Tuning a nanobody against a YdhG-like protein

The starting design is a 115-residue nanobody, modelled with its CDR1 and CDR2 loops against a YdhG-like domain-containing protein from Cytophagales. Every structure and outcome here is computed, and nothing has been measured.

Target: MYLSQIRVASLPPNIVGMKTLDNFYASLPDATQSCLLALRDLILAQSERLTPAWKWNTPFFDYKGRYLFYLSARHKKLDCPYIGVVNGNEFDHPALTLGNRAQIKIMFINPEEDLPVEQITEVLQLAMAQRDQPNSRT

Starting nanobody: EVQLVESGGGLVQTGDSLRLSCAASGSTLIFYPMAWFRQAPGKQRELVARVRAYGAPEYADFAKVRFTISRDTAKQTVYLQMSSLRPEDTAVYYCAVRYDAETYWGQGTQVTVSS

Modelled complex:
């Protein structure tokens, strides 16, 4: 088999996506970059079944192969970072806000304070536990 | 359970470098504010450096040039890289974490710098 006969689509797509994801973080202003990298690391620390992904020009996190979390550097109205929780409407937590969304809830992060590690951990663990239920719809 | 385990201390000569390690228990303790302190015989424990989950580290004045604090979240470890060591750096070095409004300490690691 010659290299010219290998489809380009057969190349590992996560290599391309991970380079783009790295460039996304690297392009952020220093303070925002530091905050989002800490959030990424805290999310990945919750479970070995969480893996980083690049979807819709956004850093996502897949849980057991299905996307569950994402990070945004800046909310358009509030100008602060936030964590997106894809199944957020399936459970309650005081740090989560639905807004005008149908299912996704978000947790705002105040970049001028220490990370609220306990609250973030509670939200992430609840979301994964909900996904782990045998009859979960999301 | 909060546990901090320091390592890397020892006897070195003036001018040497040494790297201290602080292993934090669990997978998330490393994301809380952490610090290195030191205590020489007959003196009060003093801050050397501190680090948060993000942002720039903070250093005591005596440490700003010669010491570097860093964090490796994959290894749940905080480091103190010490260079150009002097006899006055002789102390027990303690790792600390601020967790649930309390400060937790490791057992300490002895650093002795001979002339």
């Amino acid at each position: 088999m010659y290299l010219s006969q290998i489809r380009v689509a057969s190349l590992p797509p996560n290599i391309v996506g991970m380079k783009t994801l790295d460039n996304f973080y690297a392009s952020l202003p220093d303070a925002t970059q530091s905050c989002l990298l800490a959030l990424r690391d805290l999310i990945l620390a919750q479970s070995e079944r969480l893996t980083p992904a690049w979807k819709w020009n956004t850093p996502f996190f897949d849980y057991k192969g299905r996307y569950l979390f994402y990070l945004s550097a800046r909310h358009k109205k509030l100008d602060c970072p936030y964590i997106g929780v894809v199944n957020g409407n399936e459970f309650d937590h005081p740090a989560l806000t639905l807004g005008n969304r149908a299912q996704i809830k978000i947790m705002f992060i105040n970049p001028e304070e220490d990370l609220p590690v306990e609250q973030i951990t509670e939200v992430l663990q609840l979301a994964m536990a909900q996904r782990d239920q045998p009859n979960s719809r999301t | 359970e909060v546990q901090l385990v320091e390592s890397g201390g020892g006897l070195v000569q003036t001018g040497d470098s040494l790297r201290l390690s602080c292993a934090a228990s669990g997978s998330t303790l490393i994301f809380y504010p952490m610090a290195w302190f030191r205590q020489a015989p007959g003196k009060q424990r003093e801050l050397v450096a501190r680090v948060r989950a993000y942002g720039a580290p903070e250093y005591a004045d005596f440490a700003k040039v010669r010491f570097t604090i860093s964090r490796d979240t994959a290894k749940q470890t905080v480091y103190l890289q010490m260079s150009s060591l002097r006899p006055e750096d002789t102390a027990v070095y303690y790792c600390a974490v601020r967790y649930d409004a309390e400060t937790y300490w490791g057992q300490g690691t002895q650093v002795t710098v001979s002339s």

Numbering runs sequentially along each chain, with no antibody scheme. In CDR1, Ser27 hydrogen-bonds to the backbone of target Ala45, while Thr28, Phe31 and Tyr32 cover a helical surface that includes target Leu42 and Val117. Binder Pro33 and CDR2 meet the target loop from Asn110 to Leu115, where binder Arg52 forms a salt bridge with Asp114. Binder Tyr54 sits between that loop and the helix carrying target Ser34. Each design below changes the best one so far, called the parent.

Would you expect D100L to destabilise the complex? Prediction: no, stability likely stays about the same. Binder position 100, in CDR3, has no consistent target contact as aspartate or leucine, so the added hydrophobic surface appears to go unused. The parent stays.

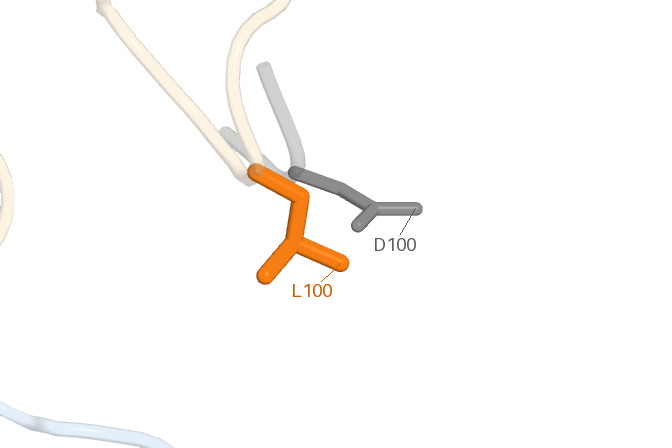
D100L has no target residue close enough to draw; close-ups show old side chains in gray, new ones in orange and target residues in blue. These views use one predicted model apiece and draw its polar contacts as dashes; the discussion ignores those that don't recur across predictions.

Should I prioritize F31Y when choosing which binders to make? Prediction: no, expected binding falls sharply. Binder Phe31 lies against target Asp41, Leu42, Ala45 and Val117, but with tyrosine the nanobody cannot be placed reliably. This mostly nonpolar patch may offer the added hydroxyl neither room nor a suitable partner. Phenylalanine stays.

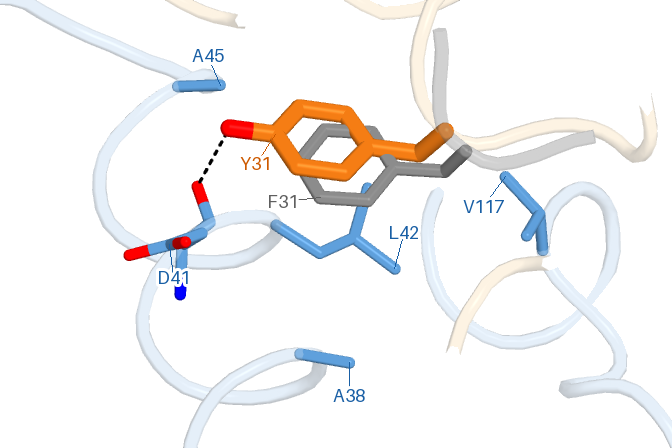
F31Y beside target Ala38, Asp41, Leu42, Ala45 and Val117.

Is binding lower or higher after Y99R? Prediction: higher. Neither side chain at this CDR3 position touches the target consistently, so the contacts do not explain the gain. A positive charge might suit the acidic residues around the site. This design becomes the parent.

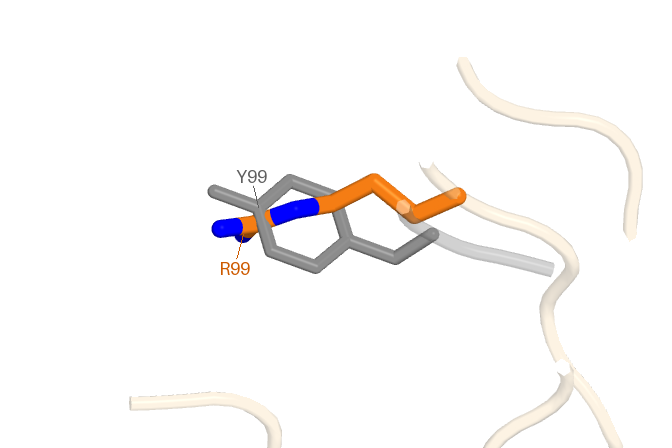
Y99R, with no target residue close enough to draw.

Would you expect R52H to destabilise the complex? Prediction: yes, likely by a lot. Binder His52 still touches target Asp114 and hydrogen-bonds to it, but the salt bridge is gone, as is a backbone hydrogen bond from binder Gly55 to target Ser34. Histidine is shorter than arginine and mostly neutral, which probably makes it a poorer partner for a carboxylate. Arg52 stays.

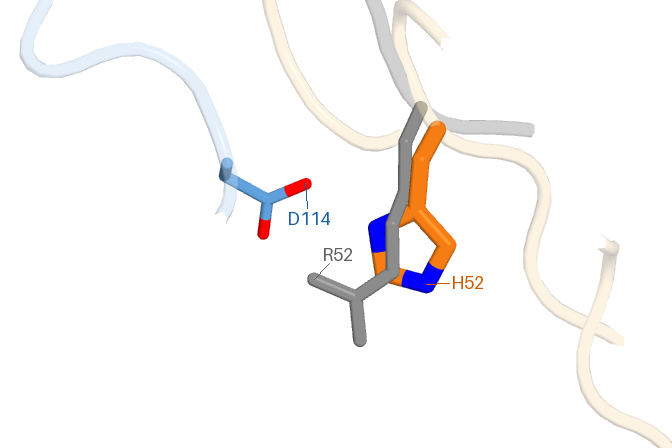
R52H beside target Asp114.

Is the pair F31W and P33N worth prioritizing? Prediction: no, expected binding drops steeply. In the parent, binder Phe31 meets target Asp41 and Leu42, and binder Pro33 meets target Asp114. The new design has no dependable binding position. Tryptophan may be too bulky, or losing proline may loosen CDR1, but their effects cannot be separated. Neither is kept.

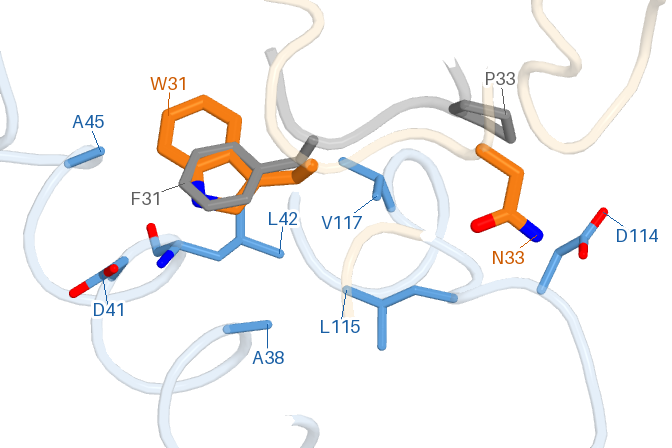
F31W and P33N with target Ala38, Asp41, Leu42, Ala45, Asp114, Leu115 and Val117.

Does Y32I leave binding lower or higher? Prediction: much lower. Binder Tyr32 rests against target Val117, and with isoleucine the fit becomes uncertain. Hydrophobicity alone seems insufficient, perhaps because a short, branched side chain cannot match the ring's reach and flat face. The parent is unchanged.

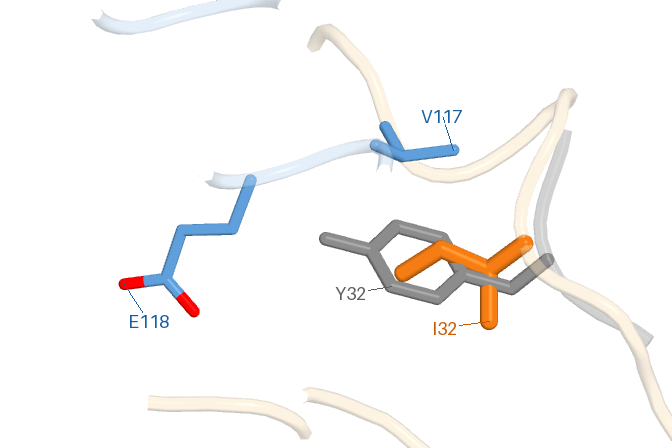
Y32I near target Val117 and Glu118.

Would you expect G55L to destabilise the complex? Prediction: no, the complex is likely stabilised. Binder Gly55 offers only a backbone hydrogen bond to target Ser34, whereas leucine lies along target Glu112, Glu113 and Asp114. Even acidic residues have nonpolar carbons to cover, and that contact apparently outweighs losing both the Ser34 bond and a hydrogen bond from framework Thr73 to target Asp41. Leu55 carries forward.

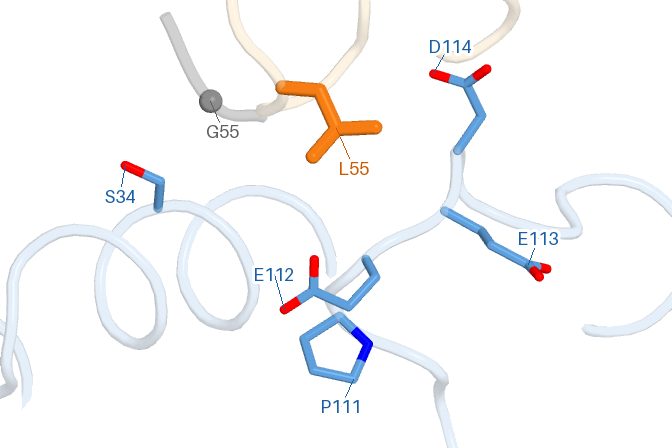
G55L with target Ser34, Pro111, Glu112, Glu113 and Asp114.

Should I prioritize Y54F together with D100S? Prediction: yes, expected binding rises. Binder Phe54 keeps the ring's contacts with target Ser34, Cys35, Ala38, Pro111 and Leu115, giving up tyrosine's hydrogen bonds to the backbone of Asn110, Pro111 and Glu113. In this parent, binder Asp100 sits near the like charge of target Glu118. Serine replaces that pairing with a hydrogen bond, and binder Tyr32 now touches Glu118 too. Swapping repulsion for a bond plausibly helps, though neither substitution can be credited alone. Both join the parent.

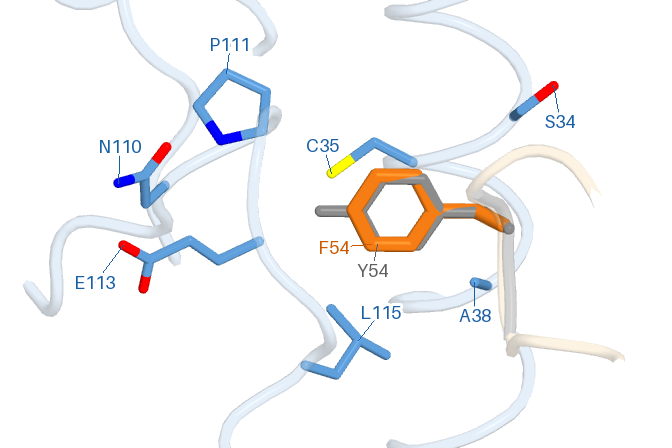
Y54F among target Ser34, Cys35, Ala38, Asn110, Pro111, Glu113 and Leu115.

Is binding lower or higher after R52H in this updated parent? Prediction: far lower. Without the arginine that pairs with target Asp114, the nanobody has no clear placement. The substitutions gathered since the earlier attempt apparently cannot make up for that salt bridge, so Arg52 remains.

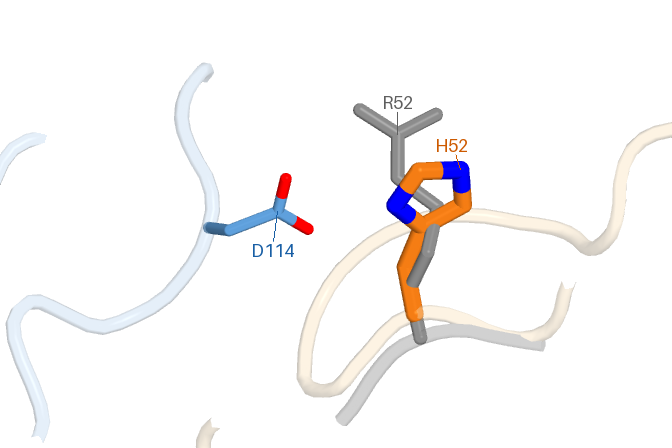
R52H laid onto the earlier design's pose, beside target Asp114.

Would you expect Y32G to destabilise the complex? Prediction: yes, likely severely. Binder Tyr32 now covers target Val117 and Glu118, and the glycine design yields no trustworthy arrangement. Glycine removes the side chain and frees the backbone; taken with the isoleucine result, this suggests the ring itself matters. Tyrosine stays.

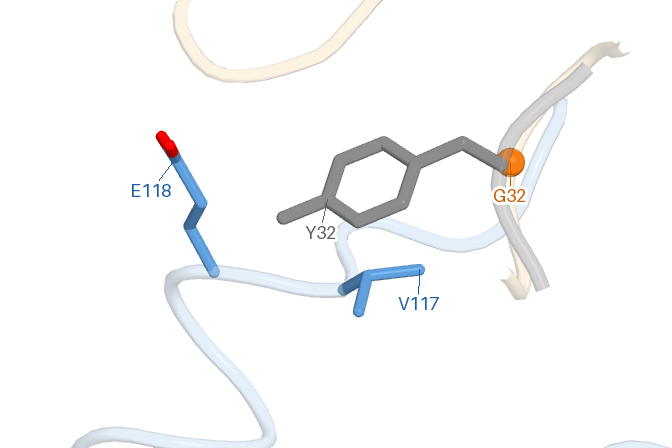
Y32G laid onto the earlier design's pose, near target Val117 and Glu118.

Does T28L combined with R52H deserve priority? Prediction: no, expected binding falls a long way. The parent's Thr28 touches target Leu42 and its Arg52 pairs with target Asp114, while the new design cannot be positioned with any certainty. R52H does comparable damage alone, so this says little about leucine at position 28. Both are dropped.

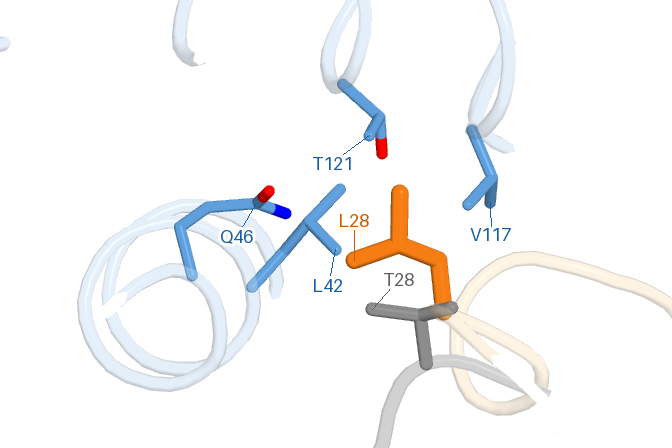
T28L laid onto the earlier design's pose, with target Leu42, Gln46, Val117 and Thr121.

Is binding lower or higher after L55I? Prediction: lower. Binder Leu55 spans target Glu112, Glu113 and Asp114, but isoleucine reaches only Glu113. The two are the same size, so shape is the likely cause: branching closer to the backbone seems to cover less of this loop. Leucine is retained.

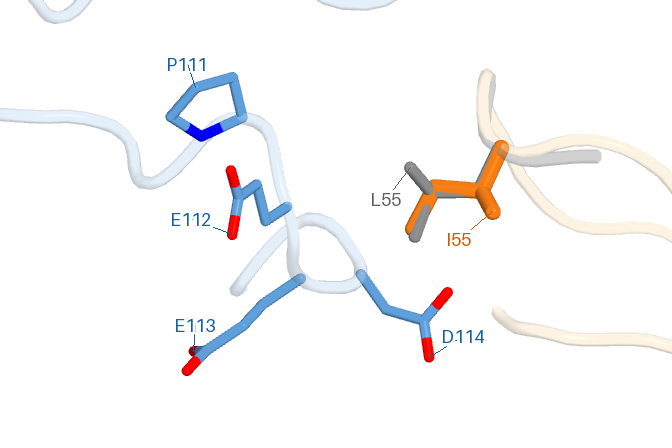
L55I with target Pro111, Glu112, Glu113 and Asp114.

Would you expect R52H with F54Y to destabilise the complex? Prediction: yes, likely by a wide margin. The nanobody shifts to a different pose, in which its His52 has no consistent partner. Binder Tyr54 leaves the pocket between target Ser34 and Leu115 for Ala95, Met107, Pro116 and Gln119, and hydrogen-bonds to the backbone of target Phe108. Earlier parents accommodate Tyr54, making the lost salt bridge the likelier cause. Neither substitution is kept.

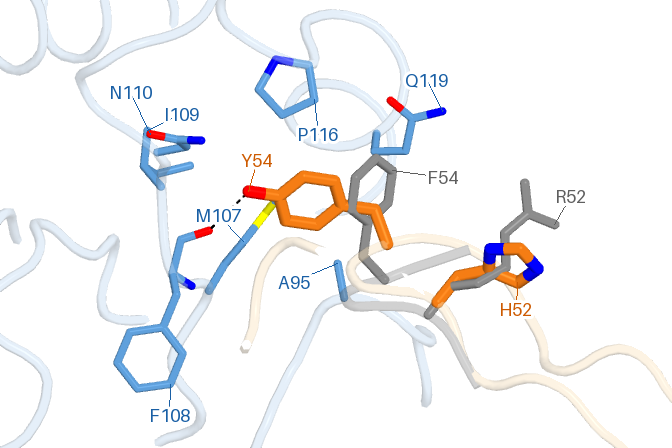
F54Y and R52H, with the old binder laid onto the new pose and target Ala95, Met107, Phe108, Ile109, Asn110, Pro116 and Gln119 drawn.

Should I prioritize P33A with F54Y? Prediction: no, expected binding falls heavily. The parent's Pro33 touches target Asp114 and its Phe54 fills the pocket, but the new design has no convincing docked position. Since tyrosine fits in earlier parents, suspicion falls on losing proline's rigid ring, though this pair cannot establish that. The parent stands.

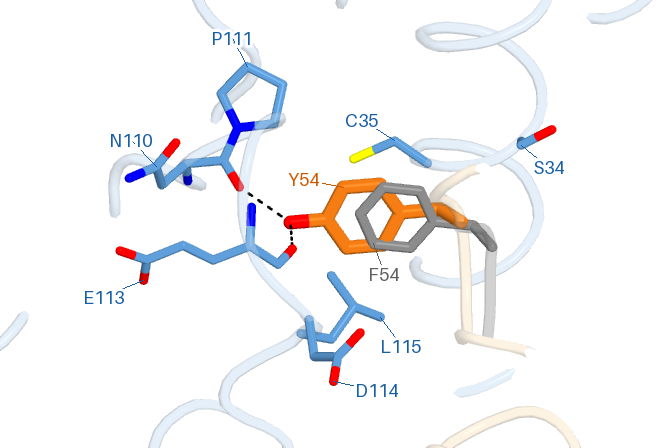
F54Y among target Ser34, Cys35, Asn110, Pro111, Glu113, Asp114 and Leu115.

Does P33R leave binding lower or higher? Prediction: much lower. Binder Pro33 sits against target Asp114, so arginine would bring an opposite charge close by, yet no reliable complex emerges. Proline's compact shape or its restraint of the backbone probably matters more here than charge. The substitution is not kept.

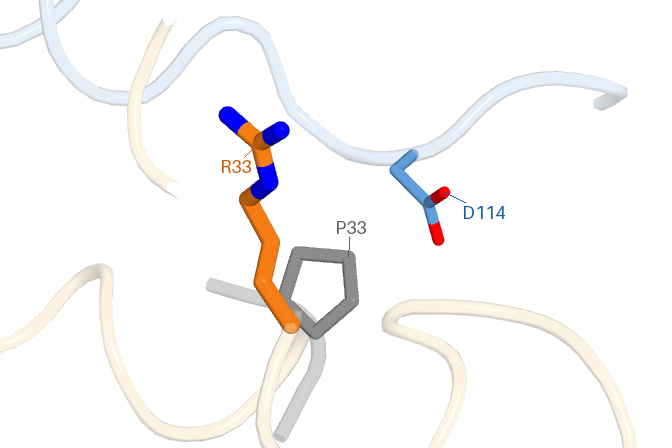
P33R laid onto the earlier design's pose, beside target Asp114.

The best design overall carries Y54F, G55L, Y99R and D100S, and is predicted to bind far better than the start. Its interface is modelled with confidence and includes a salt bridge from binder Arg99 to target Glu118, which is not evident when that arginine first appears.

Final nanobody: EVQLVESGGGLVQTGDSLRLSCAASGSTLIFYPMAWFRQAPGKQRELVARVRAFLAPEYADFAKVRFTISRDTAKQTVYLQMSSLRPEDTAVYYCAVRRSAETYWGQGTQVTVSS

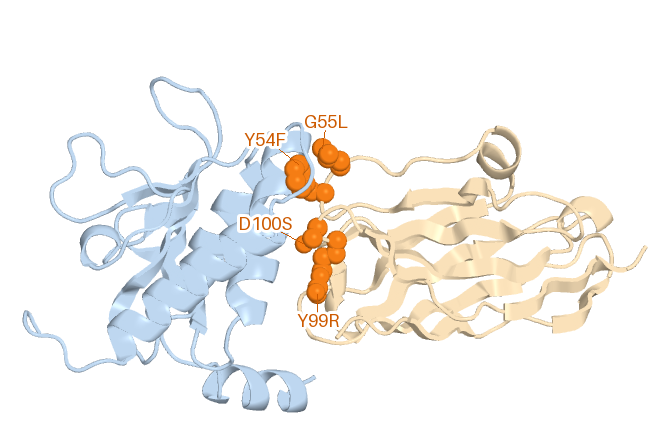
The whole final complex, with the target in pale blue, the binder in pale orange and side chains that differ from the start as orange spheres.

For this target, the predictions favor aromatic rings against the helices and well-placed positive charge against the acidic residues. In the binder's CDR1, that means Phe31 over target Leu42, Tyr32 over target Val117 and Glu118, and a compact Pro33 beside target Asp114. In CDR2, they favor Arg52 paired with Asp114, an aromatic ring at 54 between target Ala38 and Pro111, and leucine at 55 along the acidic loop. In CDR3, they favor arginine at 99 and, less certainly, a small neutral hydrogen-bonding residue at 100, both facing Glu118.

The predictions argue against histidine at binder position 52, an added hydroxyl at 31, losing the ring at 32, replacing Pro33, and isoleucine in place of Leu55. A negative charge beside target Glu118 also looks best avoided, although removing it with leucine in the starting design brings no predicted gain.